User: What is the target, and where is its site?

Model: It is Cmr5, a protein associated with type III-B CRISPR systems, from Methanomicrobiales. The site spans its N-terminal tail, the following helix and a later helix-and-loop stretch.

User: Here are the sequences.

Target: MPKNNVLTRNQVRAKIAYNLVSSPEAKGDKDYPKLAKKFPALVHTCGLAQAIAFVRAKEGDTGTVYLNHLSSVMGRSRNDLEERSHSALLPEYQRLSLEAIESASWIKRYAEALLKESEP

Starting minibinder: SEKEIIREELEYLKHLFRFYVNEGGKYSSLSKEELKEIIEFIKKNIKGFAPYLDEEEKKKLEEEFLKQ

Structure prediction before any mutation:
Amino acid sequence: MPKNNVLTRNQVRAKIAYNLVSSPEAKGDKDYPKLAKKFPALVHTCGLAQAIAFVRAKEGDTGTVYLNHLSSVMGRSRNDLEERSHSALLPEYQRLSLEAIESASWIKRYAEALLKESEP
Amino acid sequence: SEKEIIREELEYLKHLFRFYVNEGGKYSSLSKEELKEIIEFIKKNIKGFAPYLDEEEKKKLEEEFLKQ
Repeated sequence: MPKNNVLTRNQVRAKIAYNLVSSPEAKGDKDYPKLAKKFPALVHTCGLAQAIAFVRAKEGDTGTVYLNHLSSVMGRSRNDLEERSHSALLPEYQRLSLEAIESASWIKRYAEALLKESEP
Repeated sequence: SEKEIIREELEYLKHLFRFYVNEGGKYSSLSKEELKEIIEFIKKNIKGFAPYLDEEEKKKLEEEFLKQ
């Protein structure tokens, strides 16, 4: 990895995640922090494709907002993220999954810090 | 190698820059000011790669990403 004078992709992701979690649509949605906090573990437990399918099936408008945020941190449209999660061959799927986990982890960290609620 | 890692990271940042310049407003709740801040932040990160590039690579980078 480059050192000294350059940021890693994760530092850029962190910047983007901070701005998205700070947005009115995240702050104004009491269900968003709960989803943001659980999504990384959902990917670890079920895999990326199944985690996305769960969000689409169960989380309604909150799920749409969250997946738009996740894909934006990853530098992708939501449609591209969803399509590649279904169609990618194993090497691409594994890389996509790692990118999603890293990006979702930043969203989770900021949800904990900025959307700090006593009850989800 | 380190050169491969640097170029892979740079290509990712170029992709990210193009995404936010061309499509970022379509897929996020970011304000125009926030989008500008993110685009400038990515551009600053890309500039940091210049010392690792040869002169042809630097010229292409400047023409595509750094003149704004």

How do they meet?

Model: The binder's first helix lies against target Arg9, Val12, Ile16 and Ser72, its loop reaches target Leu20 and Glu25, and its second helix runs toward target Leu7. All structures and binding effects here are computed estimates, not measurements.

User: Is the binder mutation Asn45Gln affinity-enhancing, affinity-reducing or neutral?

Model: Enhancing, by prediction, so it enters the working design. Asn45 touches target Leu7 and Val12, while the longer Gln keeps only Leu7. Binder Glu9 and Tyr12 also lose hydrogen bonds, so the contacts do not explain the gain.

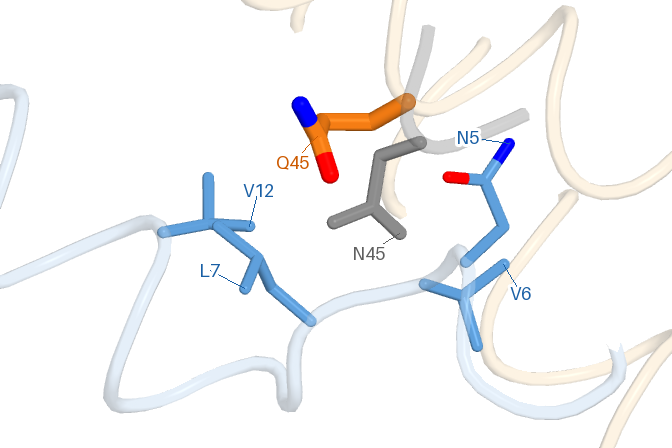
Asn45Gln near target Leu7 and Val12, with the old side chain gray, the new one orange and target residues blue. These views use one predicted model apiece and draw its polar contacts as dashes; a bond that most other predictions lack is treated as absent in the text.

User: Imagine the working design with Leu30Val/Ile38Tyr. How does its affinity compare?

Model: Predicted affinity is far lower, and the pair is dropped. Binder Leu30 rests against target Leu20, and binder Ile38 against target Asn19, but the variant cannot be placed reliably. Val may be too short, or Tyr too bulky.

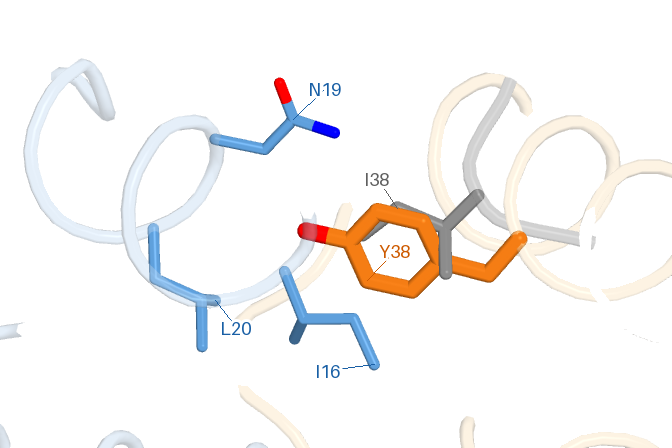
Ile38Tyr beside target Ile16, Asn19 and Leu20.

User: Does Ser28Thr/Phe41Trp make the binder less sticky?

Model: Yes, much less in the prediction, so neither stays. Binder Ser28 only grazes the target, whereas Phe41 sits among target Leu7, Val12 and Lys15. No dependable complex emerges. The larger Trp ring may not fit, though this trial cannot separate the mutations.

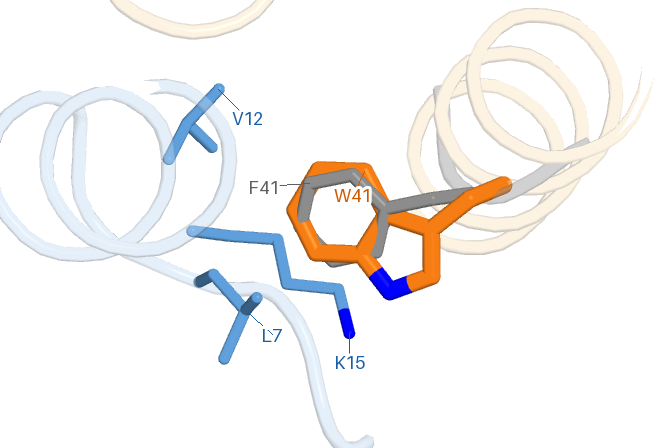
Phe41Trp beside target Leu7, Val12 and Lys15.

User: Which way, if any, does Tyr12Lys/Glu34Leu move binding?

Model: Sharply downward, as modelled, and the pair is discarded. Binder Tyr12 lies against target Arg9 and Val12, while binder Glu34 has no lasting contact. The variant's position is uncertain, but swapping a ring for a positive charge near arginine is plausibly unfavorable.

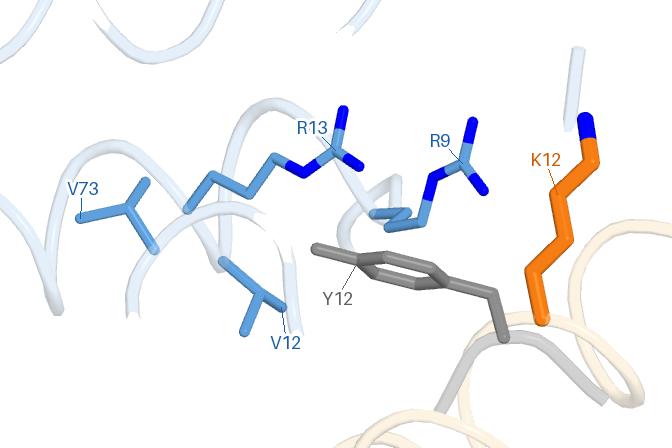
Tyr12Lys near target Arg9, Val12 and Arg13.

User: After Glu9Asp/His15Asn, does it bind more or less avidly?

Model: More avidly, the prediction suggests, and both are carried forward. Asp9 keeps the salt bridge to target Arg9, while Asn15 loses histidine's hydrogen bond to the target Gly75 backbone. Binder Glu8 now also pairs with Arg9, and binder Tyr12 gains contact with target Met74 and a hydrogen bond to the Val73 backbone. These neighboring gains may explain the result.

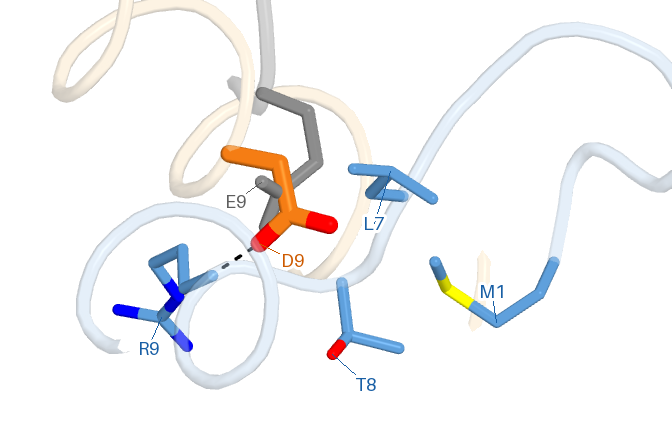
Glu9Asp beside target Thr8 and Arg9.

User: How would you categorise Ile38Leu/Gly48Val?

Model: As affinity-reducing in the model, so the working design stands. Binder residue 38 trades target Asn19 for Ile16, and Val48 meets target Val6, which glycine only brushes. Binder Gln45 loses a hydrogen bond to the target Leu7 backbone, but other contacts form, leaving the cause unclear.

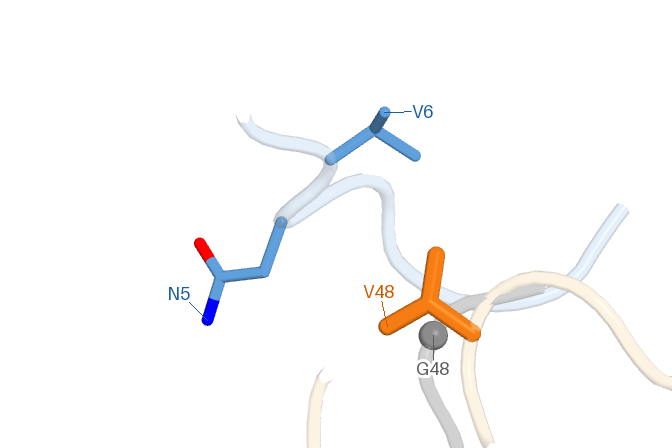
Gly48Val beside target Asn5 and Val6.

User: Suppose only Asp9Leu/Ser29Ile differs from the working design. How does affinity compare?

Model: It is expected to be far lower, and both are rejected. Binder Asp9 pairs with target Arg9, and binder Ser29 hydrogen-bonds through its backbone to target Glu25. The variant finds no convincing placement. Leucine cannot form the salt bridge, and isoleucine may suit its polar surroundings poorly.

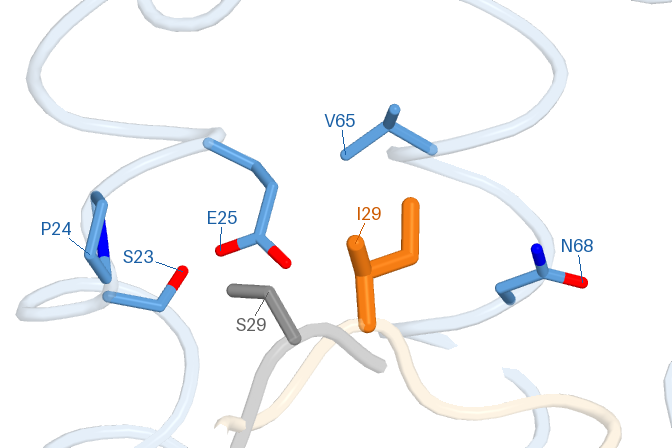
Ser29Ile near target Glu25, Val65 and Asn68.

User: Is the Tyr20Ser/Phe41Gln variant less sticky?

Model: Yes, it is predicted to be far less sticky and is set aside. Binder Tyr20 covers target Ile16 and hydrogen-bonds to the Ser72 backbone, while binder Phe41 covers target Leu7 and Val12. Replacing both rings with polar groups probably removes too much hydrophobic contact, and no trustworthy arrangement remains.

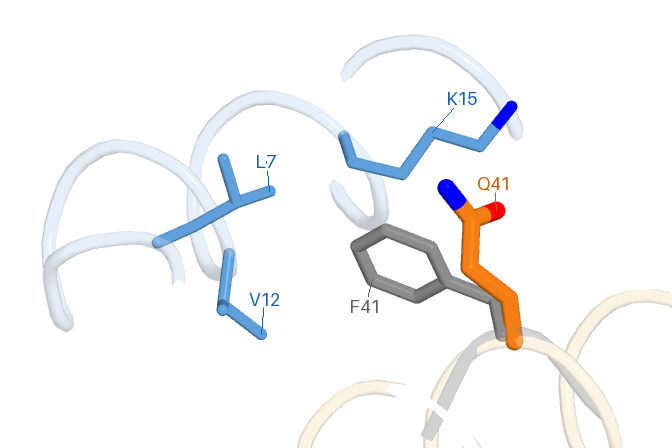
Phe41Gln, laid onto the earlier design's pose, beside target Leu7, Val12 and Lys15.

User: In what direction does Ser29Thr/Gln45Glu shift binding?

Model: Steeply downward by prediction, so neither is kept. Thr29 still touches target Glu25 but loses the backbone hydrogen bond. Glu45 retains glutamine's contacts with target Leu7, including the hydrogen bond. A charge beside that hydrophobic residue may be costly, but the contacts hardly explain so large a fall.

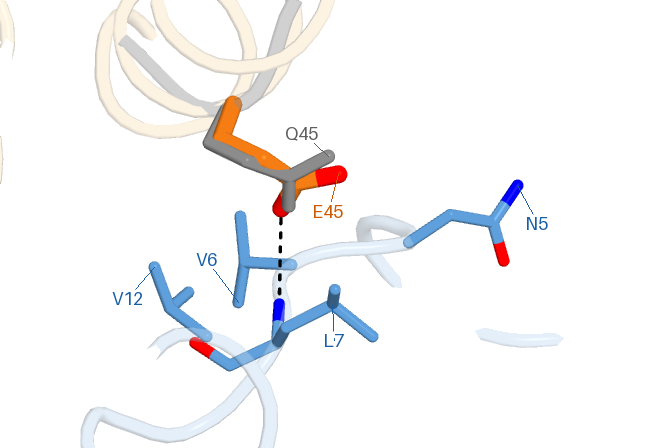
Gln45Glu near target Val6, Leu7 and Val12.

User: With Leu16Thr/Tyr27Ser, is binding more or less avid?

Model: Less avid, as computed, and the pair is dropped. Thr16 touches target Gly75 as leucine does, but Ser27 scarcely reaches target Asn68 and Ser77, where the tyrosine rests. Losing that ring is a plausible cause, though threonine may contribute.

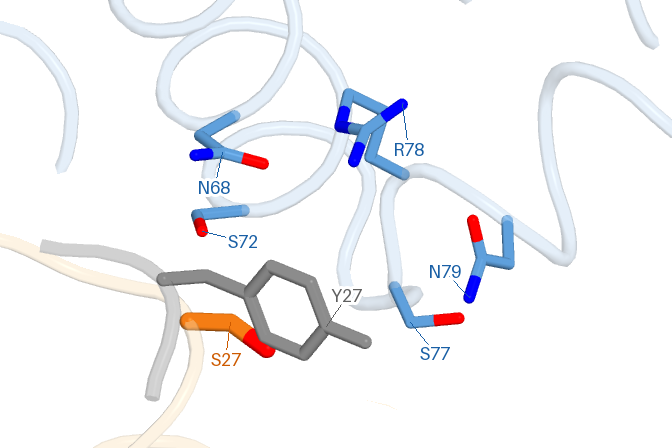
Tyr27Ser near target Asn68, Ser72 and Ser77.

User: Is Leu16Gln/Phe41Glu enhancing, reducing or neutral?

Model: Strongly reducing, the model predicts, so the working design is unchanged. Binder Leu16 lies against target Gly75, and binder Phe41 against target Leu7, Val12 and Lys15. The variant has no credible docked position. Burying polar groups here is probably costly, even with lysine available to pair with Glu41.

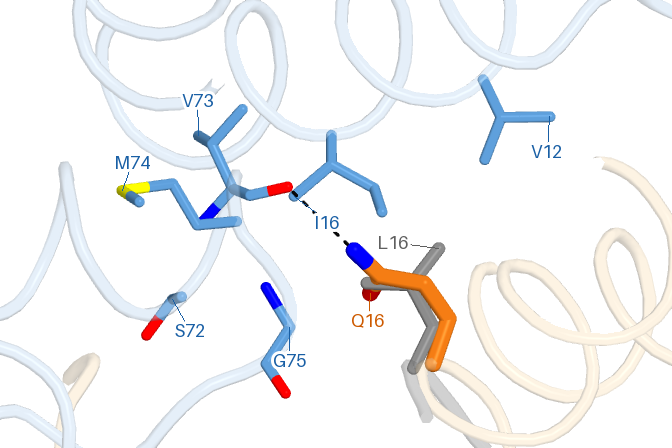
Leu16Gln near target Val12, Ile16 and Gly75.

User: Picture a version with Ile38Met/Gly48Ala. How does its affinity compare?

Model: Predicted affinity is higher, and both join the working design. Flexible Met38 reaches target Ile16 as well as Asn19, while Ala48 settles against target Asn5 and Val6 and may steady its helix. Binder Ser29 gains hydrogen bonds to target Glu25 and His69, although binder Gln45 loses its bond to target Leu7. Neither mutation can be credited alone.

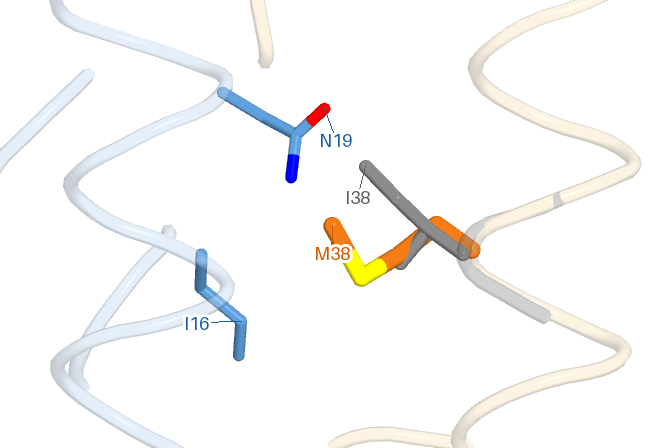
Ile38Met beside target Ile16 and Asn19.

User: Does Tyr20Phe/Ser29Tyr leave it less sticky?

Model: No, it is modelled as stickier, and both are adopted. Phe20 keeps target Ile16 but gives up Ser72. Tyr29 loses serine's hydrogen bonds, yet spreads across target Glu25, Val65, Asn68 and His69 and hydrogen-bonds to Asn68, which binder Tyr27 now touches too. That broader coverage may drive the gain.

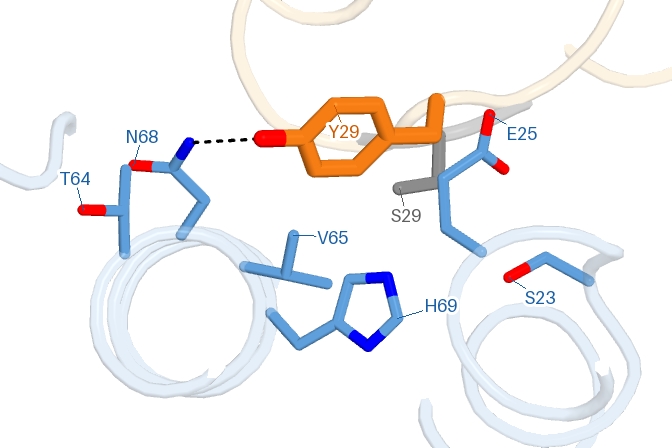
Ser29Tyr among target Glu25, Val65, Asn68 and His69.

User: Which way does Tyr29Pro move binding?

Model: Downward in the prediction, so Tyr29 stays. Proline touches target Leu20, Ser23, Glu25 and His69, but loses Val65 and Asn68, hydrogen bond included. Binder Tyr27 and Leu30 also lose contacts, suggesting that the rigid residue reshapes the loop.

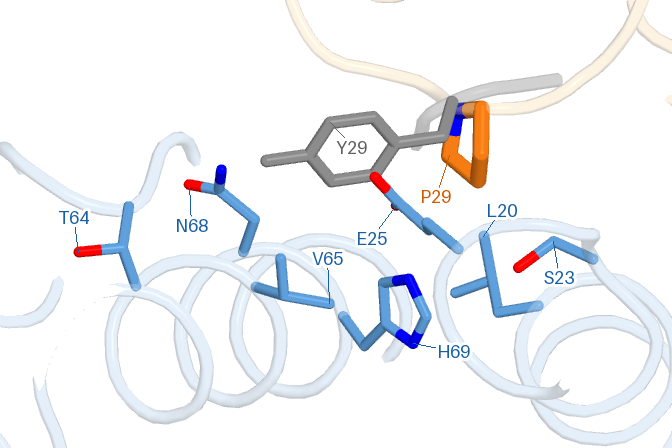
Tyr29Pro near target Leu20, Ser23, Glu25 and His69.

User: After Tyr29Phe, does it bind more or less avidly?

Model: Far less avidly, by prediction, and Tyr29 is retained. Phenylalanine keeps target Glu25 and Asn68 but loses Val65, His69 and the hydrogen bond. Only the hydroxyl is removed, so it probably anchors the ring. Proline also lacks it yet costs less, perhaps because it finds other contacts.

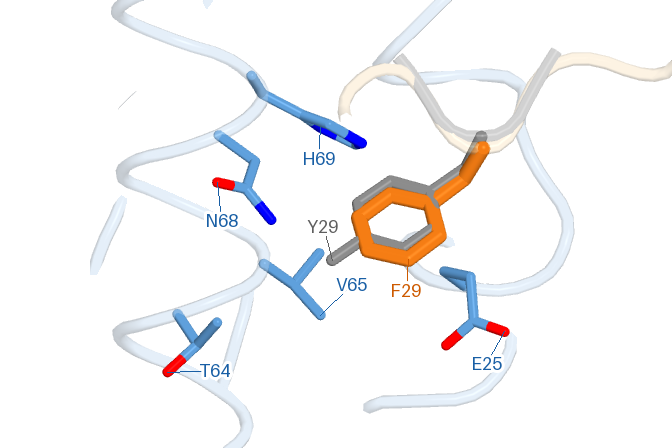
Tyr29Phe near target Glu25, Val65, Asn68 and His69.

User: How would you classify Ser28Thr?

Model: As roughly neutral for predicted affinity, so Ser28 remains. Serine skims target Leu20, His69 and Ser72, while threonine leans on Leu20 without clear benefit. This points to Phe41Trp as the problem in their joint trial, although the working design has since changed.

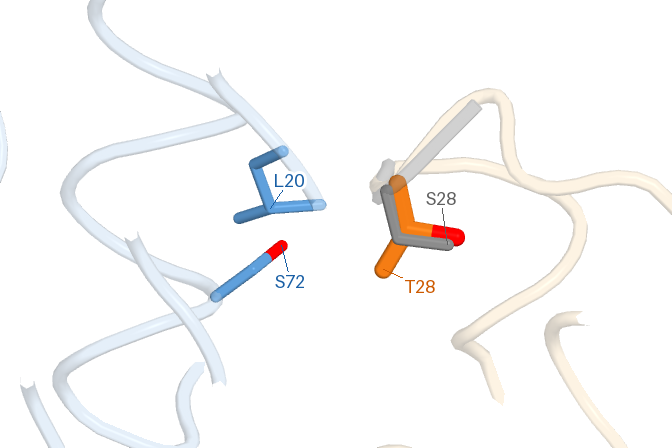
Ser28Thr beside target Leu20 and Ser72.

User: Which design is best overall?

Model: The one carrying Glu9Asp/His15Asn/Tyr20Phe/Ser29Tyr/Ile38Met/Asn45Gln/Gly48Ala. It is predicted to bind far better than the start, with a confidently modelled interface.

Its sequence: SEKEIIREDLEYLKNLFRFFVNEGGKYSYLSKEELKEMIEFIKKQIKAFAPYLDEEEKKKLEEEFLKQ

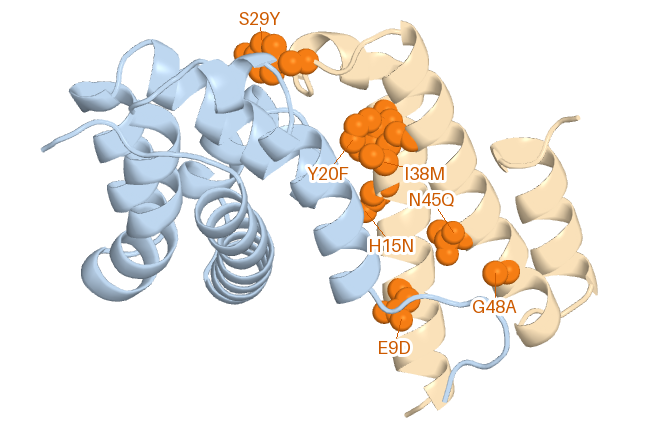
The final complex, with the target pale blue, the binder pale orange and side chains that differ from the start as orange spheres.

User: What does this target want from a binder?

Model: The predictions favor acidic binder residues at 8 and 9 beside target Arg9, and hydrophobic cover over target Leu7, Val12, Ile16 and Leu20, supplied by binder Tyr12, Leu13, Leu16, Phe20, Leu30, Met38 and Phe41. They favor binder Phe19 and Tyr27 near target Ser77, neutral Gln at binder 45 and small Ala at 48. The clearest preference is binder Tyr29, hydrogen-bonded to target Asn68, while position 28 accepts Ser or Thr.

They disfavor Phe or Pro at binder 29. Less certainly, since these mutations come in pairs, they argue against losing the acid at 9, adding charge at 12 or 45, putting polar replacements at 16, 20 or 41, shrinking 27, or placing larger rings at 38 or 41.